Student: This site on a Campylobacter thermonuclease family protein combines an exposed strand edge, hydrophobic side chains and scattered charges. How does a minibinder satisfy the backbone, cover the greasy surface and suit the charges all at once?

Target: MVRVIDGDTIELLVKQENIKQSPKIKVRLFGIDAPEKKQAFGKEAKEYLSSLILDKEVILIINDKDKYQRFIGTILLNEKDINKEMVKNGYAWAYESYSTKYLAQQADAQMFKLGLWQDENAIKPSEFRRGK

Starting binder: SRRFIIRIPISFEDFLELYDRARRLDLPSPVTFILRFREGSKLIPVSIIAREREDAEKIRRLLPELFGEVEVEEEEEEEDDD

This is the structural model for those sequences.
């Protein structure tokens, strides 16, 4: 079972046969930074990610684990890079401090004023976190 | 270049242990884990991809230690060098 926590974090829960608490895995989407929950467009980003992957069979590519014990990975659905879709449609920033992988998609989303780019005063989630 | 693929259907809990043990091997090249999540399944098809035969063999030797005698599929695949 997949649960969307916010626009760049999901939680995976797989039922076990024995009556033990099933383990939970959090996956941080590689290379993107979605608006914070209390930031403008944060609810929209979460809802968009949910609309893409809820109740779907997904492929998870894992290369790393962060200091918060979250896996860092890419979600594929029908050969589509879901991390890319979040940036391409204006629901997340490309997280350039970590990767240049999605910068082209961000540039296109900005050009066409998609999603969060409808707001010319949009601020990065990292800046929002500091301004709190 | 070549890729070495190990496929094993295991529980999520077993995947977590495998991941931690594989990281402790301190392998010289990166290893990728691919999980196919299906709702309602208690076993997850896991693919482990290594770029070196030695790394794949080290991971392969972990599997009996962790899971006993299980059926494991192994594949060698040639990758274009473009």
């Amino acid at each position: 079972m997949v649960r969307v926590i916010d626009g760049d974090t999901i939680e995976l829960l797989v039922k076990q046969e024995n009556i033990k608490q099933s383990p939970k895995i959090k996956v941080r989407l590689f290379g993107i930074d979605a608006p914070e929950k209390k930031q403008a467009f944060g609810k929209e980003a979460k809802e968009y990610l949910s609309s893409l992957i809820l109740d779907k069979e997904v492929i998870l590519i894992i290369n790393d684990k962060d200091k918060y014990q979250r896996f860092i990975g890419t979600i594929l659905l029908n050969e589509k890079d879901i991390n890319k879709e979040m940036v391409k449609n204006g629901y997340a920033w490309a997280y350039e401090s970590y990767s240049t992988k999605y910068l082209a998609q961000q540039a296109d989303a900005q050009m066409f004023k998609l999603g969060l780019w409808q707001d010319e005063n949009a601020i990065k989630p990292s800046e929002f976190r500091r301004g709190k | 270049s070549r890729r070495f693929i190990i496929r094993i259907p295991i529980s999520f809990e077993d995947f977590l242990e495998l991941y931690d043990r594989a990281r402790r091997l301190d392998l010289p090249s990166p290893v990728t884990f691919i999980l196919r999540f299906r709702e309602g399944s208690k076993l997850i098809p896991v693919s482990i991809i290594a770029r070196e035969r030695e790394d794949a063999e080290k991971i392969r030797r972990l599997l009996p230690e962790l899971f006993g005698e299980v059926e494991v599929e192994e594949e060698e695949e040639e990758e274009d060098d473009d």

Tutor: All structures and binding outcomes here are computational predictions, not experimental measurements. The binder's second strand and the following loop pair with the backbone of target V58, L60 and I62. Its first helix covers target V14, I25 and F71 and forms salt bridges with D64 and K65. Each variant changes the binder and is compared with the reference, the best design so far.

Student: What does F12->Y/Y19->N/R23->E do?

Tutor: It is level by the score, so the start remains the reference. Binder Y12 trades target V14 for P23 and F71 while keeping I25. The shorter N19 only grazes target K65 and F71, and E23 gives up the salt bridge to D64. Gains and losses may cancel.

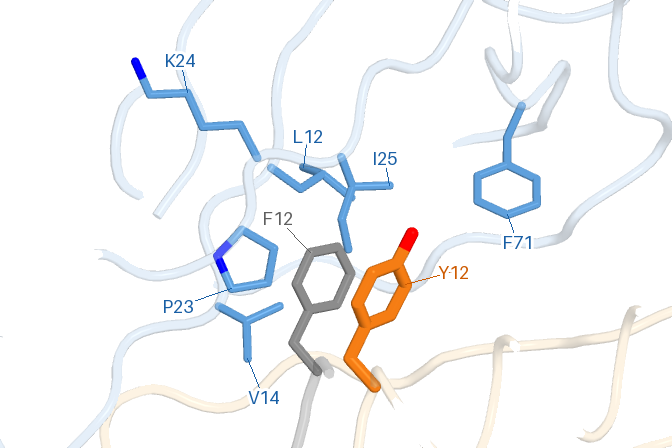
F12->Y near target V14, P23, I25 and F71, with the old side chain gray, the new one orange and target residues blue. The close-ups each come from a single predicted structure, whose polar contacts are dashed; the discussion ignores those that don't recur across predictions.

Student: And R23->T/T32->W/F37->N?

Tutor: That is a predicted loss. Binder T23 drops the bridge to target D64, and W32 replaces a hydrogen bond to N63 with packing on I61. N37 keeps its backbone bond to target V58 and adds a hydrogen bond to M1's backbone, but leaves L12. Putting an amide beside hydrophobic residues could be costly, though the changes aren't separated.

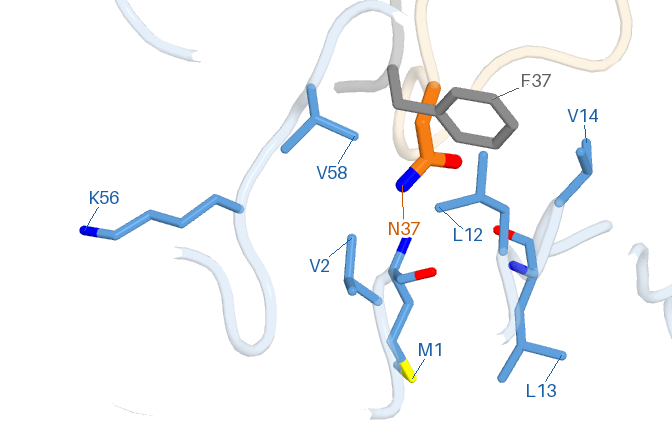
F37->N near target M1, L12, V14 and V58.

Student: How does Y19->F/L35->W/E39->N fare?

Tutor: Predicted binding is much weaker, despite more contacts. Binder F19 adds target I62 and D64, W35 shifts from I62 to L12, V14 and L60, and N39 swaps a like-charge encounter with D55 for a bond to M1's backbone. The contacts don't explain the drop, although tryptophan may be too bulky at the paired strands.

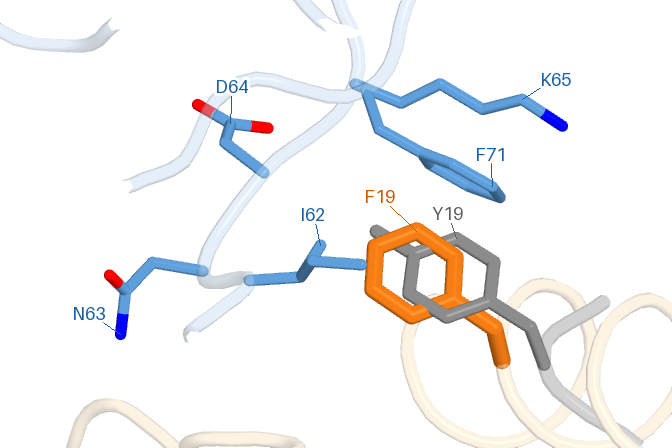
Y19->F near target I62, D64, K65 and F71.

Student: What about K42->R alone?

Tutor: The calculation shows no real preference. Binder K42 forms a salt bridge with target E17, whereas arginine merely brushes Q16. That bridge seems dispensable, as exposed ion pairs often are when water competes for them.

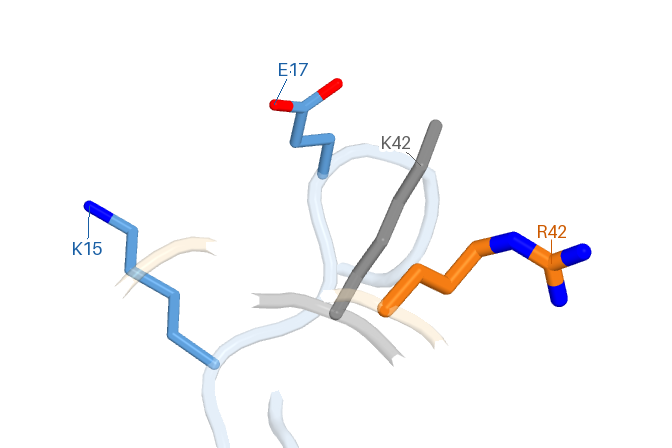
K42->R near target K15 and E17.

Student: And E13->R/S41->A/K42->R?

Tutor: This variant is superior by the score and becomes the reference. Binder R13 exchanges a hydrogen bond to target Q16 for packing on I19, which arginine's long carbon chain permits. Position 41 has no lasting contact either way, R42 again lets go of target E17, and binder E39 gains a backbone bond to E57. Since K42->R alone is neutral, the other changes probably matter, separately or in combination.

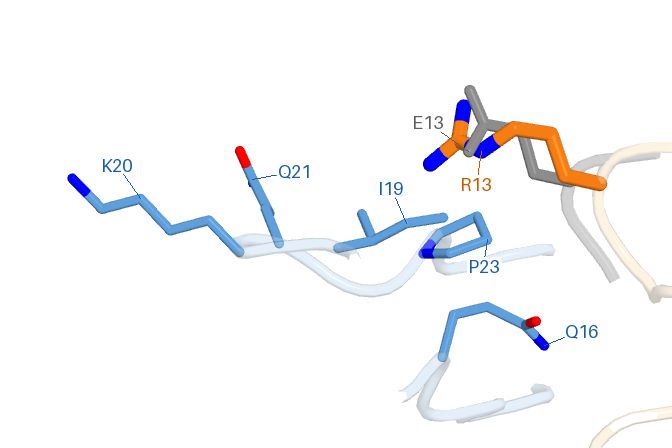
E13->R near target Q16, I19 and P23.

Student: From there, what does F15->I/F33->Y/F37->L give?

Tutor: Predicted binding is about the same, and the reference stays. Binder I15 loses phenylalanine's hold on target I62 and F71, while Y33 preserves the backbone bond to I62. L37 remains against target L12 and L60, trading V14 for V58. Extra packing by binder F12 and L35 may compensate.

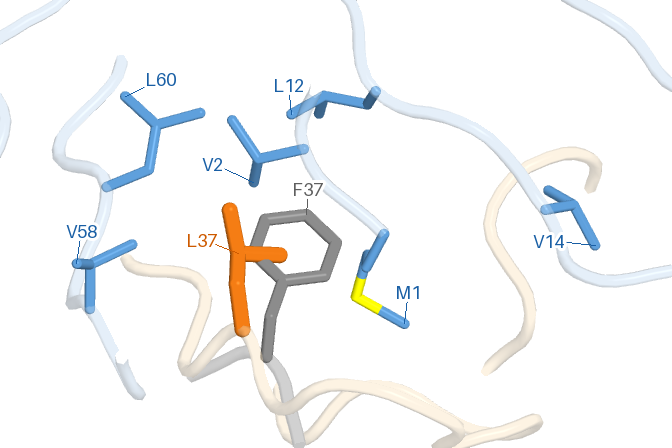
F37->L near target L12, V14, V58 and L60.

Student: How about F15->Y/R23->I/E39->L?

Tutor: It is strongly disfavored by the calculation. Binder Y15 still meets target I62 and F71, but brings a hydroxyl to that nonpolar patch. I23 cannot bridge to target D64, and L39 trades the backbone bond to E57 for contact with M1. Burying the hydroxyl might be expensive, but any of these could contribute.

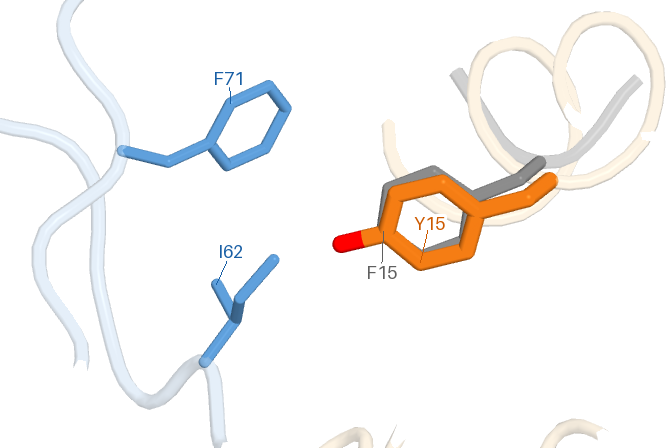
F15->Y near target I62 and F71.

Student: What happens with Y19->R?

Tutor: It is predicted to destabilize the complex. Binder Y19 lies against target K65 and F71 and hydrogen-bonds to the K65 backbone. Arginine keeps only F71, and binder D20 loses its bridge to K65 too. A positive charge beside that lysine plausibly unsettles the arrangement.

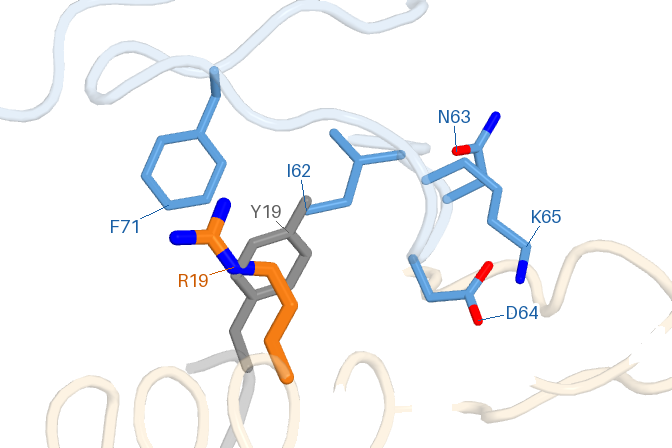
Y19->R near target I62, K65 and F71.

Student: And F12->I/I34->L/E39->T?

Tutor: It ties with the reference. Binder I12 keeps target V14 and I25 but gives up L12 and P23. L34 moves from target I61 to I59, and T39 leaves E57 for M1. A new salt bridge from binder R36 to target E57 may offset those losses.

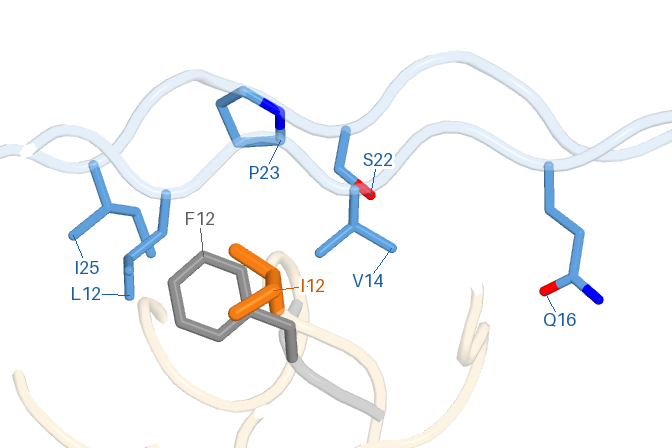
F12->I near target L12, V14, P23 and I25.

Student: What does F33->W do?

Tutor: There is no clear predicted effect, although binder Y19 loses its bond to target K65. Position 33 binds target I62 through the backbone, which tryptophan can supply just as phenylalanine does.

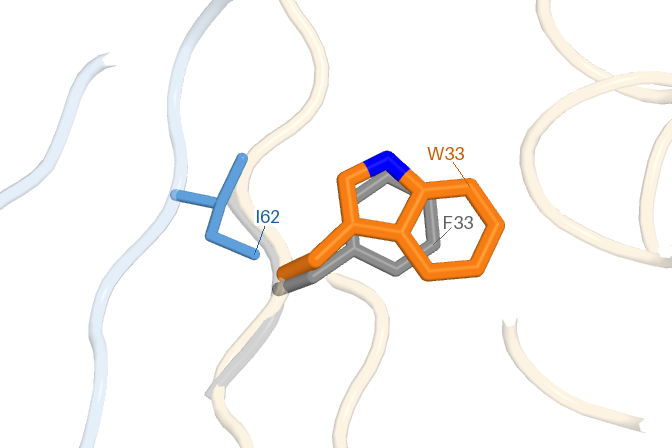
F33->W beside target I62.

Student: And F12->L?

Tutor: That brings a predicted gain, and it is carried forward as the reference. The binder's leucine retains target V14, P23 and I25, releases the target's L12 and picks up K24. Elsewhere binder I44 reaches target V14, and F33 replaces L35 against I62. Leucine may fit more comfortably than a flat ring, and it branches farther from the backbone than isoleucine, which suits a helix.

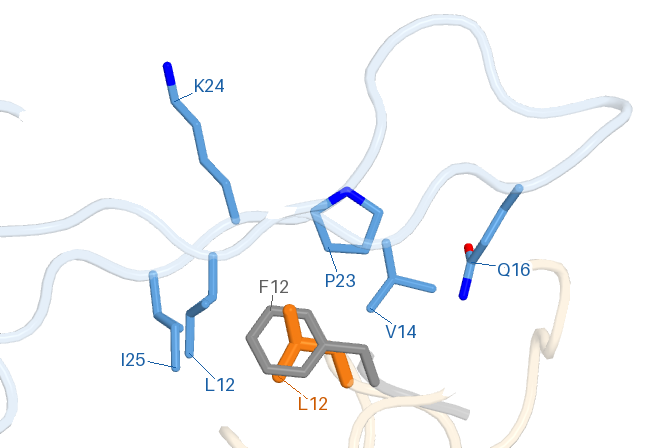
F12->L near target V14, P23, K24 and I25.

Student: How does L12->Y/Y19->E/D20->Q compare?

Tutor: It is inferior by the score. Of the leucine's partners, binder Y12 keeps only target V14. E19 takes over the K65 salt bridge that Q20 gives up and still touches F71, but loses tyrosine's contact with I62 and its bond to the K65 backbone. The relocated charge apparently cannot make up for thinner packing.

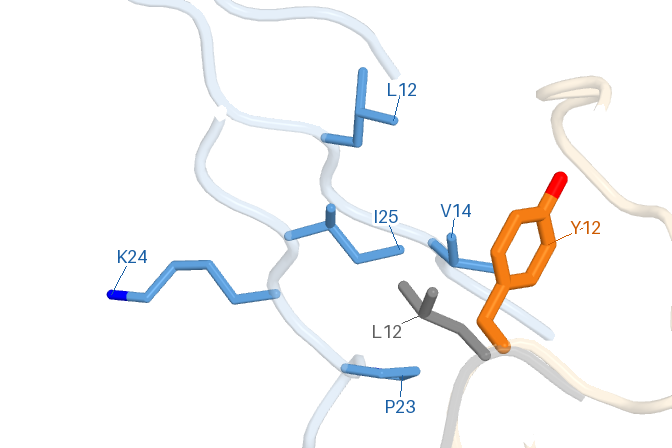
L12->Y near target V14, P23, K24 and I25.

Student: What about R3->Q/F33->W/E52->V?

Tutor: Predicted binding hardly moves, so the reference holds. Binder positions 3 and 52 have no stable target contact before or after. W33 reproduces both the backbone bond and the packing at target I62, suggesting room for a larger ring.

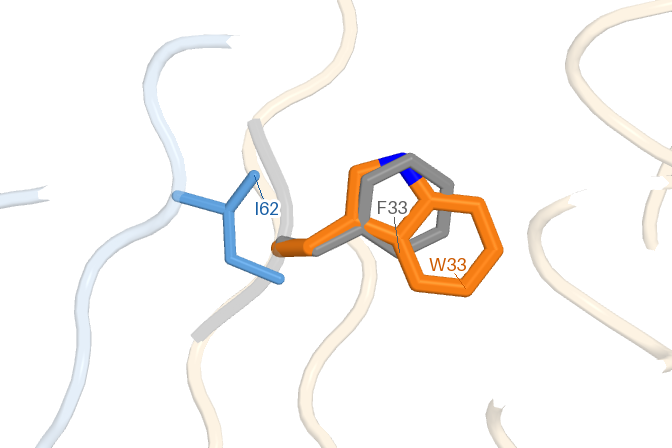
F33->W next to target I62.

Student: And L35->F?

Tutor: Predicted binding is weaker. The ring adds packing on target L12, L60 and I62 and preserves the backbone bond to L60. However, binder F15 and F33 stop packing on target I62, and binder L12 leaves K24. The extra bulk seems to displace its neighbors, consistent with the large loss in the W35 variant.

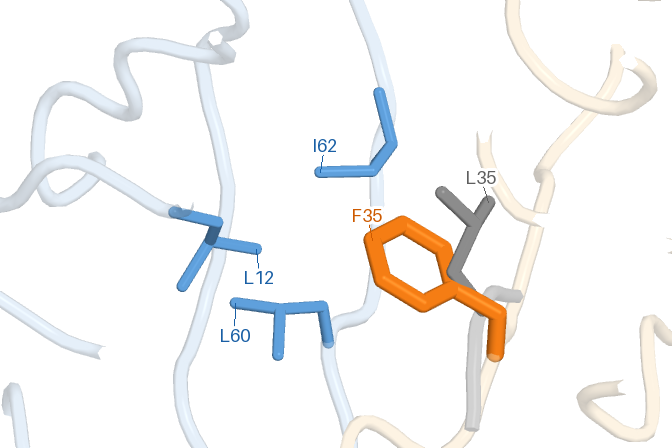
L35->F among target L12, L60 and I62.

Student: What does E71->P change?

Tutor: Essentially nothing, by the score. Binder position 71 lies in a loop away from the target, where neither glutamate nor proline makes a contact.

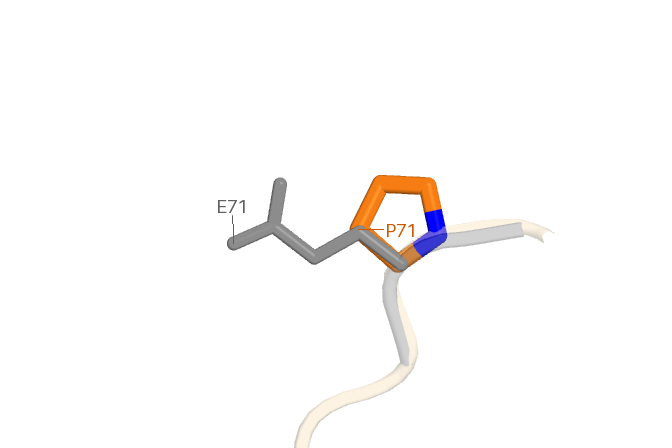
E71->P, with no target residue close enough to draw.

Student: And R3->Q by itself?

Tutor: It is neutral in the calculation. Neither residue engages the target from the binder's first strand, and binder F37 slips off target L60 without apparent cost.

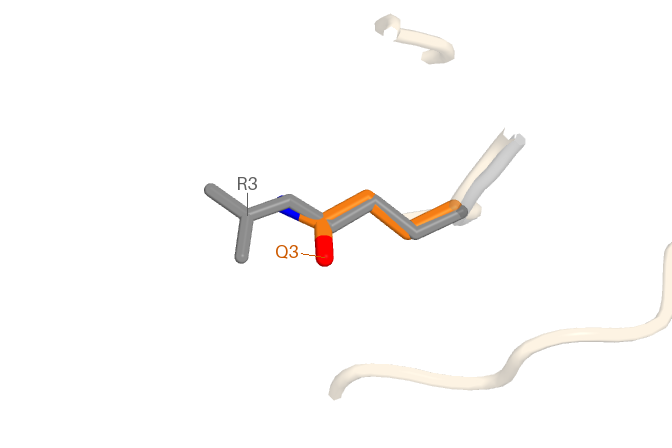
R3->Q, with no target residue near enough to show.

Student: How does D20->W/F33->E/I44->M turn out?

Tutor: It is a large predicted loss, and the model cannot place the binder reliably, so new contacts are unknown. In the reference, binder D20 pairs with target K65, F33 rests on I62 and I44 on V14. Removing a salt bridge while putting a carboxylate beside hydrophobic I62 could be responsible, but no single change can be blamed.

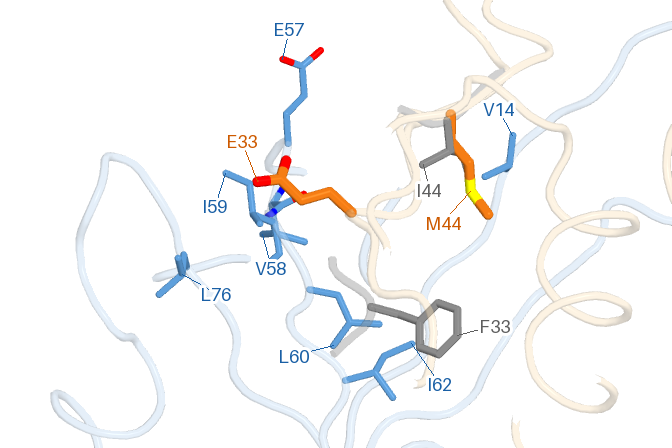
F33->E and I44->M laid onto the earlier design's pose, near target V14, L60 and I62.

Student: What about I34->L/F37->L/R42->V?

Tutor: It is predicted to destabilize the complex greatly. Binder L34 adds target I59 to I61, L37 trades V14 for V58, and V42 loses arginine's contact with Q16. Binder Y19 and F33 also stop packing on target I62. Both leucine changes appear in neutral variants of an earlier reference, so suspicion falls on valine or the combination.

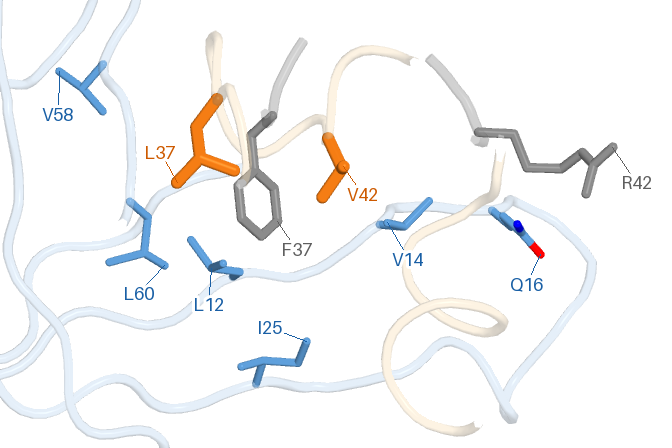
F37->L and R42->V near target L12, V14, Q16, V58 and L60.

Student: Which design comes out best overall?

Tutor: The one carrying F12->L/E13->R/S41->A/K42->R. It is far superior to the start by the score, and its interface is confidently modelled.

Final binder: SRRFIIRIPISLRDFLELYDRARRLDLPSPVTFILRFREGARLIPVSIIAREREDAEKIRRLLPELFGEVEVEEEEEEEDDD

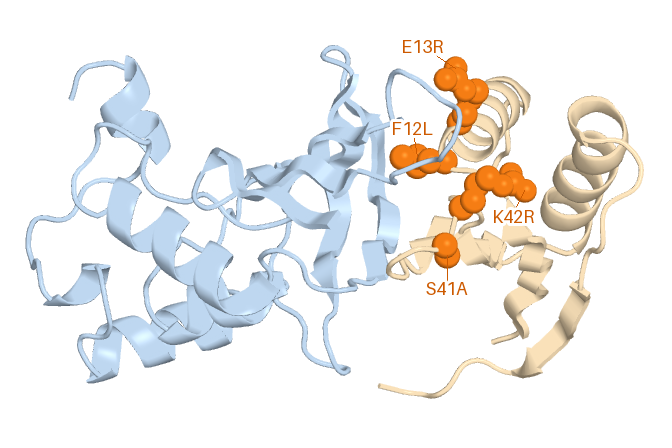
The final complex, with the target pale blue, the binder pale orange and side chains that differ from the start as orange spheres.

Student: So what does this target want from a binder?

Tutor: The predictions favor backbone pairing from binder positions 33, 35 and 37 to target I62, L60 and V58, surrounded by hydrophobic side chains of fitting size. Position 33 accepts several aromatics, 35 does better with leucine than with a ring, and 37 retains phenylalanine, with mixed results for leucine.

On the binder's helix, they favor leucine at 12 against target V14, P23 and I25, and tyrosine at 19 against K65 and F71. F15 and L16 complete the nonpolar cover. D20 and R23 complement target K65 and D64, though the D64 bridge is lost in one neutral variant. R13, A41 and R42 are favored as a group.

The calculations argue against bulk at binder position 35 and arginine at 19, and less certainly against polar groups at 15 or 37 and a charge at 33. Added contacts can come with weaker predicted binding, so a side chain should fill its space while leaving its neighbors in place.